A binder for this site on bacterial methylmalonyl-CoA epimerase had to satisfy two kinds of chemistry at once. A helix and the loop before it presented glutamate, lysine and other polar side chains, which are costly to strip of water unless they find suitable partners. Beside them lay a largely hydrophobic patch of isoleucine, leucine, phenylalanine and proline. The starting binder, a nanobody, spanned both surfaces. None of the designs was made or assayed, and all structures and outcomes were computed.

Target sequence: MQTDHIGIAVQDLEVAIKTYEKILDTPCYKREIVESQKVETAFFRTGDSKVELLGATSPESVIHTFIEKHGQGVHHIAFEVDDIENEMERLRDNGFTFINNEPLPGADNKRICFLHPKGSHGVLIELCESIKLP

Starting nanobody: EVQLVESGGGLVQTGDSLRLSCAASGSTFIVETMAWFRQAPGKQRELVARVTDDGSTSYADFAKVRFTISRDTAKQTVYLQMSSLRPEDTAVYYCAVFFYLFSYWGQGTQVTVSS

Predicted complex (target, then binder):
Amino acid sequence: MQTDHIGIAVQDLEVAIKTYEKILDTPCYKREIVESQKVETAFFRTGDSKVELLGATSPESVIHTFIEKHGQGVHHIAFEVDDIENEMERLRDNGFTFINNEPLPGADNKRICFLHPKGSHGVLIELCESIKLP
Amino acid sequence: EVQLVESGGGLVQTGDSLRLSCAASGSTFIVETMAWFRQAPGKQRELVARVTDDGSTSYADFAKVRFTISRDTAKQTVYLQMSSLRPEDTAVYYCAVFFYLFSYWGQGTQVTVSS
Repeated sequence: MQTDHIGIAVQDLEVAIKTYEKILDTPCYKREIVESQKVETAFFRTGDSKVELLGATSPESVIHTFIEKHGQGVHHIAFEVDDIENEMERLRDNGFTFINNEPLPGADNKRICFLHPKGSHGVLIELCESIKLP
Repeated sequence: EVQLVESGGGLVQTGDSLRLSCAASGSTFIVETMAWFRQAPGKQRELVARVTDDGSTSYADFAKVRFTISRDTAKQTVYLQMSSLRPEDTAVYYCAVFFYLFSYWGQGTQVTVSS
């Protein structure tokens, strides 16, 4: 298990991209819209990990609602796993609760799930597994 | 899985009041924000009001004076009290609940305001 990315909720994606290009001294290398969530994600490489900026594409977006309650800032921390179903079972056996019962498609060609943040001291934890191509 | 059931819609006259309700069930976690959205024929769906689990509220400009959102956290139920209804309030009203990266939507309830 290794850190895959940190997701950061931002009010204005274009402004935030310019900010993080300066902070990280690197360009945004990819942008992806997840239509089902009404979210646009901007990606930055940080060594073997990533920073992902999350902007709402409409008031129906989960990111718009998150920012209204929590403000801008860290939304989640994601860890890459080799077998997401096995990790979910292991974590359930250790008493953790998942928000989604089965892995879901996510950005960046991943299958994802989220731990309920009550069990992780208020941090939304994502597990992600890369979808393998031959 | 979260299920949302809206009720309280119907046909009313200009100037009438109407109370919508929506109960969330089937969840093993507490949702953070409950909201009402509406969609008039030929228009985009728009926010009416939101209420958080700590009781904070926010409203669209058109709803700020005439509508009141409230919530019963124990029942996971959200209400929309609509007063001084006008024909332009005619729409399908949708209940929505939000938790971090997740949202869940009801099927909607029709509100029709005749002159």

Residues are numbered sequentially along each chain, without an antibody numbering scheme. In the starting model, the binder's first two hypervariable loops, CDR1 and CDR2, mainly faced the target helix around Thr65, Glu68 and Lys69. CDR3 reached the hydrophobic patch, while the framework residues Phe37, Arg45 and Trp105 gathered around target Glu60.

## Round 1: Position 98

Grafting Phe98→Tyr onto the starting design left its predicted grip on the target about the same. In CDR3, the phenylalanine had rested against target Val62 and Thr65. Tyrosine kept those contacts, touched target Glu60 and formed a hydrogen bond to its backbone. The new bond may only have repaid the cost of taking the hydroxyl out of water. The starting design remained the running best.

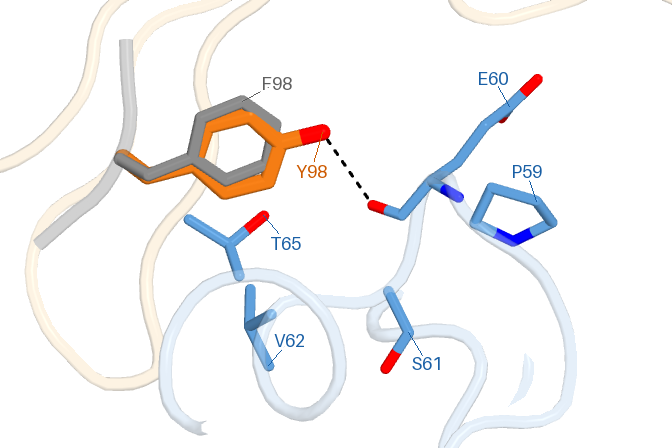
Phe98→Tyr beside target Glu60, Val62 and Thr65, with the old side chain in gray, the new one in orange and target residues in blue. Each close-up shows one of several predicted models, with close polar atoms joined by dashes; the description keeps to bonds found in a majority of the models.

## Round 2: Position 50

As for the Arg50→Ala variant, it was predicted to bind far worse. This CDR2 arginine had formed a salt bridge with target Glu68 and hydrogen bonds to the target's His64, Thr65 and Pro59 backbone. A methyl group can supply none of these, which probably explained why the variant could not be placed reliably on the target. Arginine was retained.

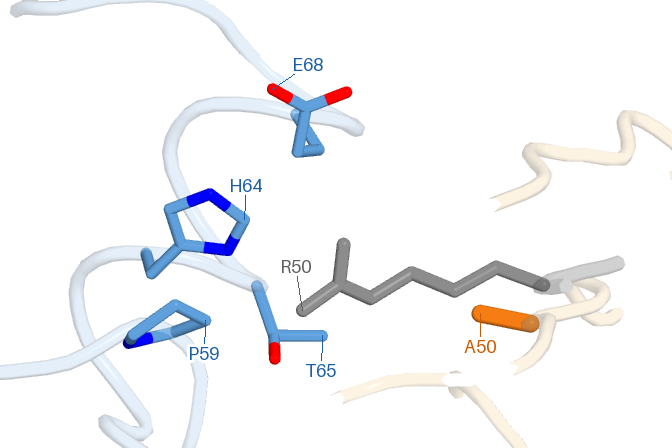
Arg50→Ala with target Pro59, His64, Thr65 and Glu68.

## Round 3: Position 33

Thr33→Ile was likely a setback for predicted binding, and it was dropped. Both side chains lay against target Thr65 from CDR1, and binder Arg50 even gained packing against target Glu68. The contacts therefore did not explain the loss, although a larger, wholly nonpolar group may have been less suited to this polar helix face.

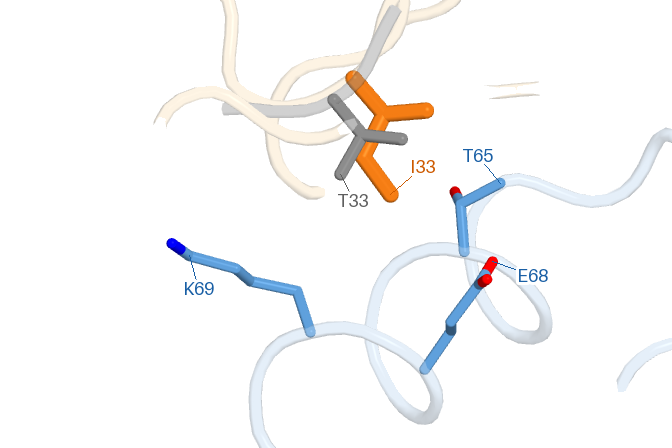
Thr33→Ile near target Thr65, Glu68 and Lys69.

## Round 4: Position 102

Phe102→Gln seemed to diminish the computed affinity and was not kept. The CDR3 phenylalanine had spread across target Ile99, Asn100, Leu104 and Phe114, whereas glutamine reached only Ile99. An amide was presumably a poor cover for this mostly hydrophobic surface. A new salt bridge between binder Glu32 and target Lys69 did not make up the difference.

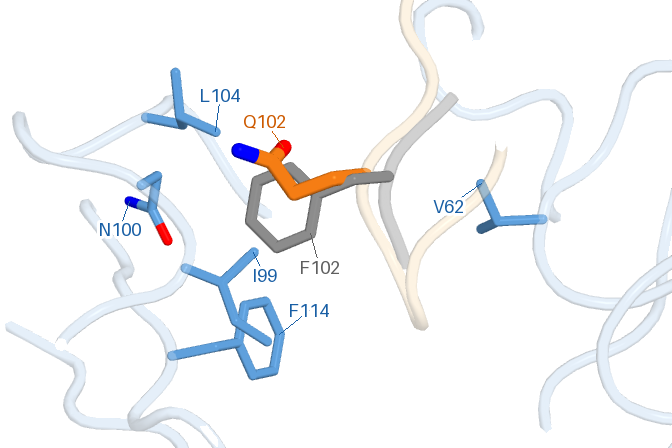
Phe102→Gln with target Ile99, Asn100, Leu104 and Phe114.

## Round 5: Position 50

The Arg50→Gln variant showed greatly reduced binding in the prediction and was discarded. No dependable model of its complex emerged. Glutamine can donate hydrogen bonds, but it is shorter than arginine and has no charge to offer target Glu68. Polarity alone thus appeared insufficient at this position.

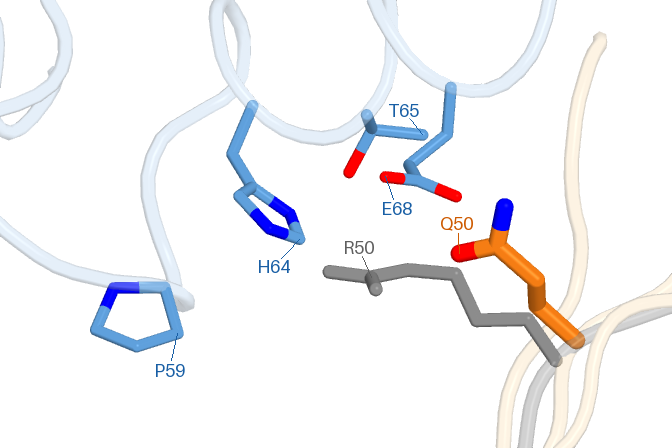
Arg50→Gln beside target Pro59, His64, Thr65 and Glu68.

## Round 6: Positions 98 and 101

Grafting Phe98→Leu + Leu101→Arg onto the running best sharply loosened its predicted grip, and neither change was kept. Binder Phe98 had covered target Val62 and Thr65, and binder Leu101 had lain against target His75 and Phe114. The variant's placement was too uncertain for new contacts to be assigned. The lost ring, the bulky cation beside the hydrophobic patch, or both could have been responsible.

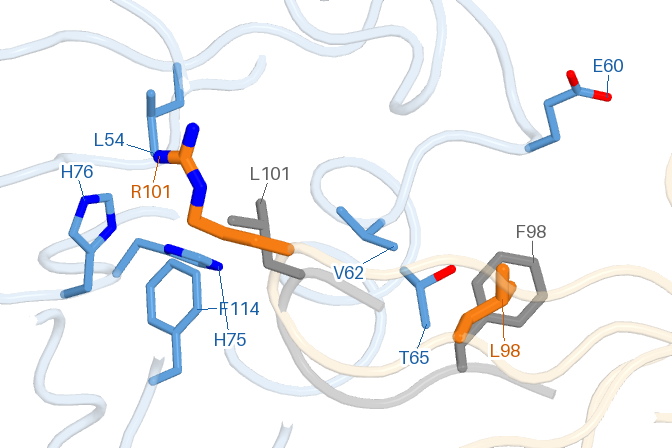
Phe98→Leu + Leu101→Arg with target Val62, Thr65, His75 and Phe114.

## Round 7: Positions 32, 33 and 53

For the Glu32→His + Thr33→Gln + Asp53→Gln variant, the prediction was much weaker binding. Binder Glu32 had hydrogen-bonded to target His70, binder Thr33 had touched target Thr65, and Asp53 in CDR2 had formed a salt bridge with target Lys69. The variant had no well-defined binding mode and was set aside. Removing two acids near the target lysine plausibly spoiled the charge match, although no single change could be blamed.

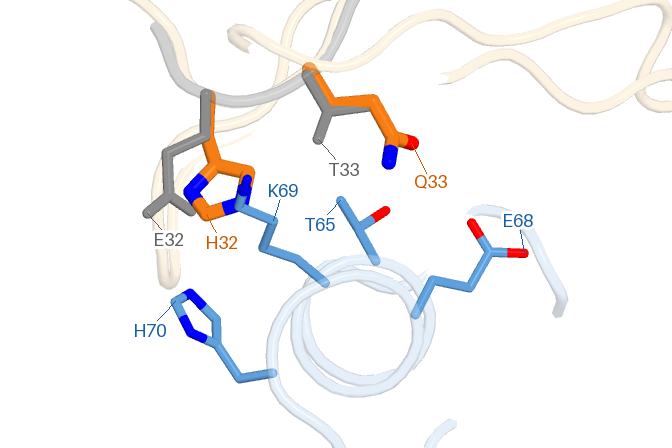
Glu32→His + Thr33→Gln near target Thr65, Glu68, Lys69 and His70.

## Round 8: Position 102

Phe102→Tyr was likely a step backward in modelled affinity, so phenylalanine stayed. Tyrosine still covered target Ile99, Asn100, Leu104 and Phe114, but its neighbours' contacts shifted. Binder Phe99 lost target Pro117, binder Tyr100 exchanged target Phe66 for Ile99, and binder Glu32 gained a salt bridge to target Lys69. Taken with the glutamine result, this suggested that the patch disfavoured a polar tip at binder position 102.

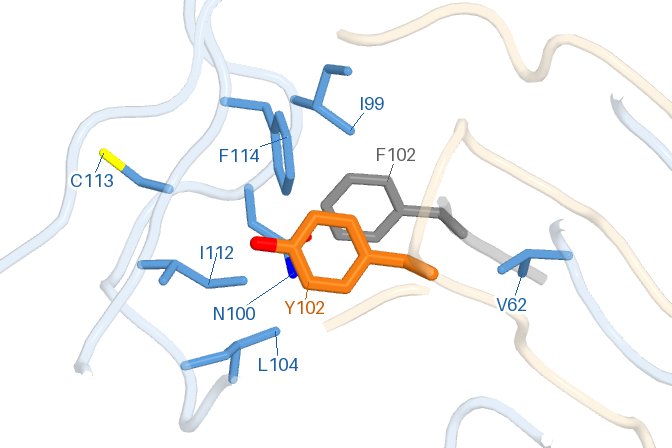
Phe102→Tyr among target Ile99, Asn100, Leu104 and Phe114.

## Round 9: Position 101

Leu101→Asp seemed to leave predicted affinity essentially intact, and the running best was unchanged. Aspartate kept the leucine's contact with target His75 but lost that with target Phe114. Since a small acid could stand in for leucine, hydrophobic bulk at this CDR3 position probably contributed little.

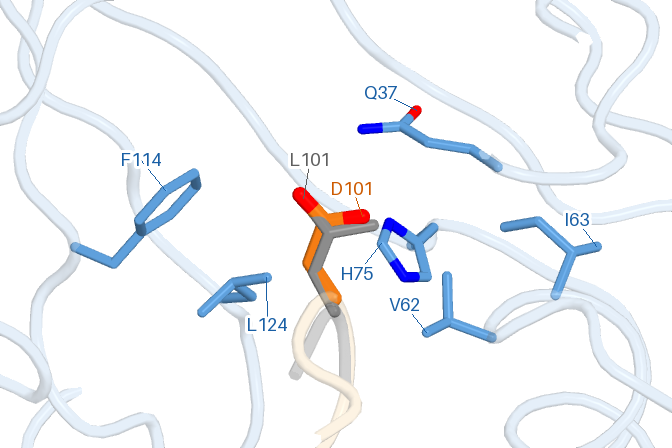
Leu101→Asp with target Val62, His75, Phe114 and Leu124.

## Round 10: Position 50

The Arg50→Gly variant showed a large fall in computed binding and was rejected. Glycine removed the side chain that had linked CDR2 to target Glu68 and its neighbours, and the complex could not be modelled with confidence. Added backbone flexibility may have contributed, but the similar results with alanine and glutamine pointed to the loss of arginine's charge and reach.

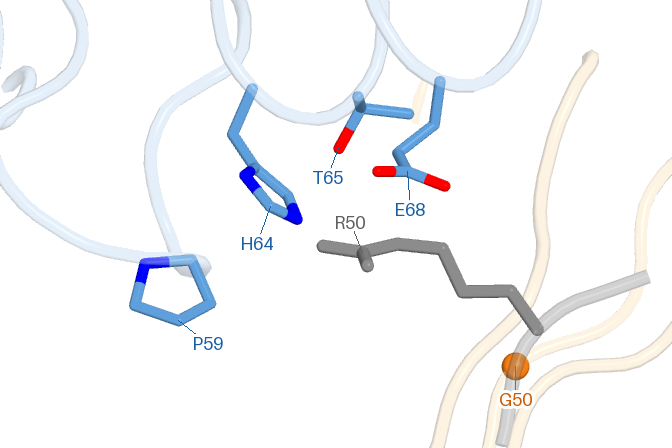
Arg50→Gly near target Pro59, His64, Thr65 and Glu68.

## Round 11: Positions 58 and 101

Grafting Ser58→Lys + Leu101→Ala onto the running best improved its predicted grip, and both changes were carried forward. In CDR2, lysine replaced the serine's hydrogen bond to target Glu68 with a salt bridge. Binder Arg50 gained packing against the same glutamate but lost its bond to the backbone of target Pro59. In CDR3, alanine kept contact with target Phe114 and gave up target His75. Better charge pairing was a plausible source of the gain, but neither change was tried alone.

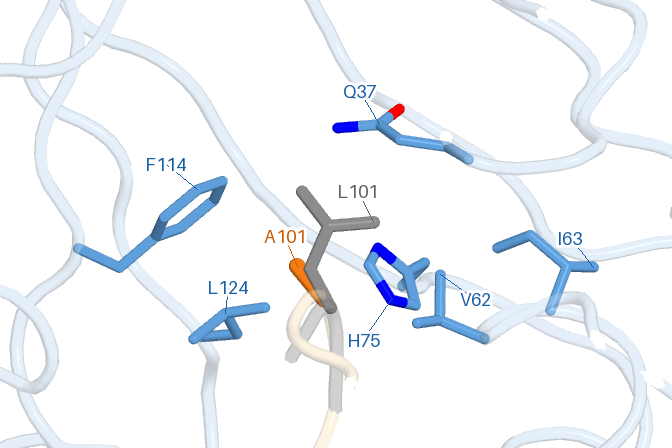
Leu101→Ala beside target Val62, His75, Phe114 and Leu124.

## Round 12: Position 32

In the case of Glu32→Lys, the variant was expected to bind far worse than the new running best and was dropped. The CDR1 glutamate had leaned on target His70 and hydrogen-bonded to it, whereas lysine left the binder without a reliable placement. Reversing the charge probably removed that bond and introduced repulsion from nearby target Lys69.

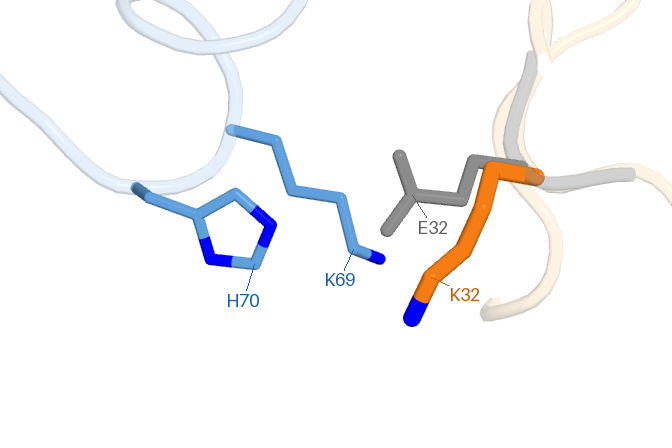
Glu32→Lys with target Lys69 and His70.

## Round 13: Position 98

Phe98→Tyr, now made alongside binder Lys58 and Ala101, was likely an improvement in predicted binding and entered the running best. As in round 1, tyrosine kept target Val62 and Thr65 while adding packing and a backbone hydrogen bond at target Glu60. Elsewhere, binder Phe29, Glu32 and Phe99 lost packing against target His116, His70 and Pro117, respectively. These contacts did not explain why the same change now helped; its value apparently depended on the surrounding sequence.

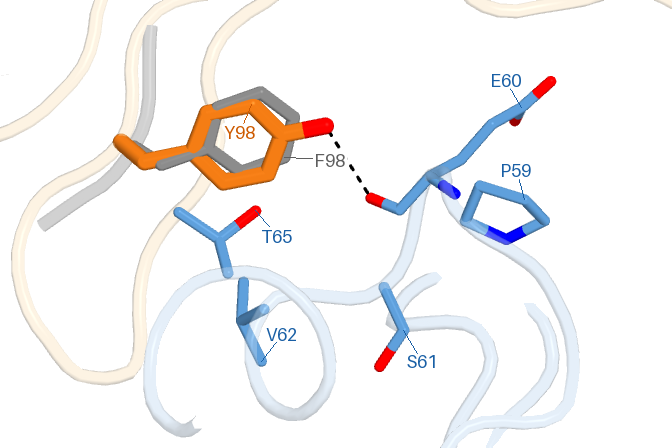
Phe98→Tyr near target Pro59, Glu60, Ser61, Val62 and Thr65.

## Round 14: Positions 29, 98 and 100

Phe29→Val + Tyr98→Pro + Tyr100→Val seemed to diminish modelled affinity severely and was not retained. Binder Phe29 had touched target Ile99, binder Tyr98 had engaged target Glu60, Val62 and Thr65, and binder Tyr100 had nestled among target Phe66, His70, Pro117 and Leu124. No trustworthy arrangement was found for the variant. Losing three rings probably removed much of the buried surface, and proline may have distorted CDR3, but these effects could not be separated.

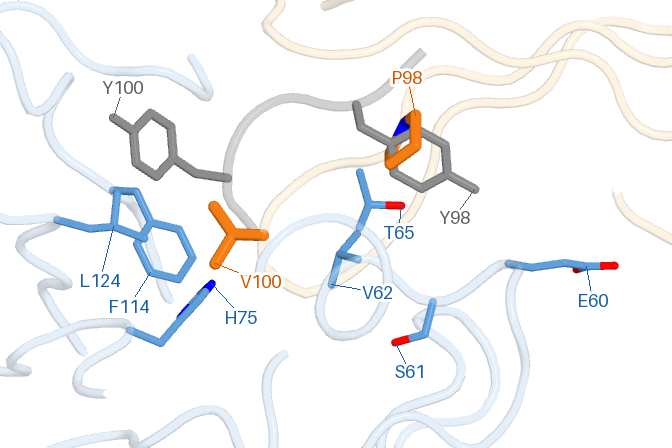
Tyr98→Pro + Tyr100→Val superimposed on the earlier design's pose, with target Glu60, Val62, Thr65 and Leu124.

## Round 15: Positions 54, 58 and 103

The Asp54→Glu + Lys58→Ser + Ser103→Arg variant showed much poorer predicted binding and was set aside. Binder Asp54 had lacked a stable partner, and its replacement only grazed target Lys69. Binder Ser103 had merely brushed target Val62, whereas arginine hydrogen-bonded to the backbones of target Ser36 and Glu60. Meanwhile, binder position 58 reverted from a salt bridge to a hydrogen bond with target Glu68, and framework Arg45 lost its salt bridge to target Glu60. The lost ion pairs may have outweighed the new bonds, although each change's share was unknown.

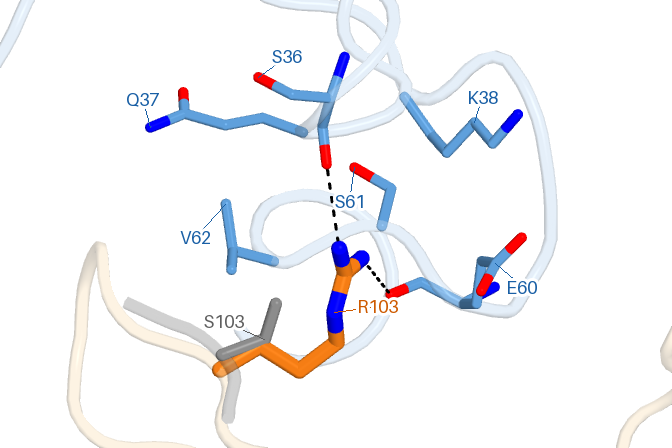
Ser103→Arg with target Ser36, Glu60 and Val62.

## Round 16: Positions 31, 99 and 102

Grafting Val31→Pro + Phe99→Tyr + Phe102→Met onto the running best tightened its predicted grip, and all three changes were kept. Binder position 31 made no lasting contact before or after, though proline may have stiffened CDR1. Binder Phe99 had lain against target Ile99 and His116, whereas tyrosine only skimmed Ile99. Methionine kept target Ile99, Asn100 and Leu104 but lost Phe114; unlike the glutamine and tyrosine tried there, it had no polar tip.

Elsewhere, binder Phe29 moved from target Ile99 to Thr97 and His116, binder Glu32 gained a salt bridge with target Lys69, and binder Tyr100 lost target His70. That salt bridge had also appeared in two poorer variants, so it was not a sufficient explanation, and the gain could be assigned only to the combination.

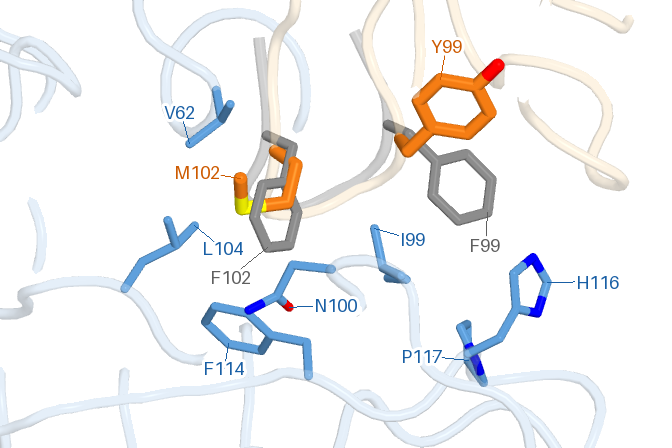
Phe99→Tyr + Phe102→Met with target Ile99, Asn100, Leu104, Phe114 and His116.

## The resulting design

The overall best design came from round 16 and carried Val31→Pro + Ser58→Lys + Phe98→Tyr + Phe99→Tyr + Leu101→Ala + Phe102→Met. It was predicted to bind far better than the starting nanobody, through a confidently modelled interface.

Final nanobody: EVQLVESGGGLVQTGDSLRLSCAASGSTFIPETMAWFRQAPGKQRELVARVTDDGSTKYADFAKVRFTISRDTAKQTVYLQMSSLRPEDTAVYYCAVYYYAMSYWGQGTQVTVSS

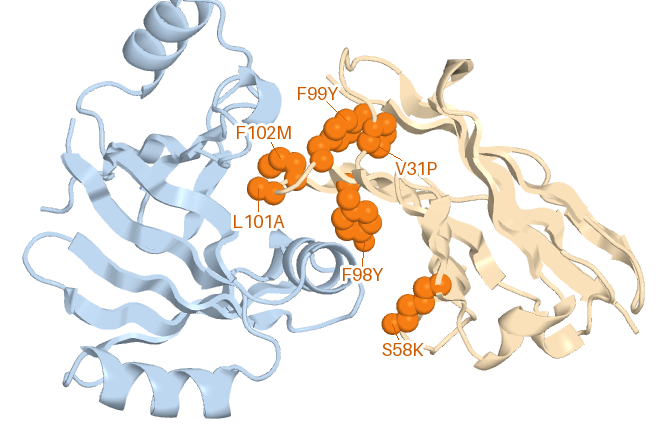
The final complex, with the target in pale blue, the binder in pale orange and side chains that differ from the start as orange spheres.

On the polar side of the site, the predictions favoured complementary charges: binder Arg50 and Lys58 at target Glu68, binder Glu32 and Asp53 at target Lys69, and binder Arg45 at target Glu60. The evidence was most direct for binder positions 50 and 32, where single changes were very costly. Beside target Thr65, threonine was preferred to isoleucine at binder position 33.

In CDR3, they favoured tyrosine at position 98 once Lys58 and Ala101 were present, and a sizeable nonpolar side chain, phenylalanine or methionine, at position 102. Binder Tyr100 remained spread over the hydrophobic patch, although it was never changed alone, while position 101 accepted small residues. The predictions argued against replacing binder Arg50, making position 32 positive, giving position 102 a polar tip, or removing several interface rings or charge pairs at once.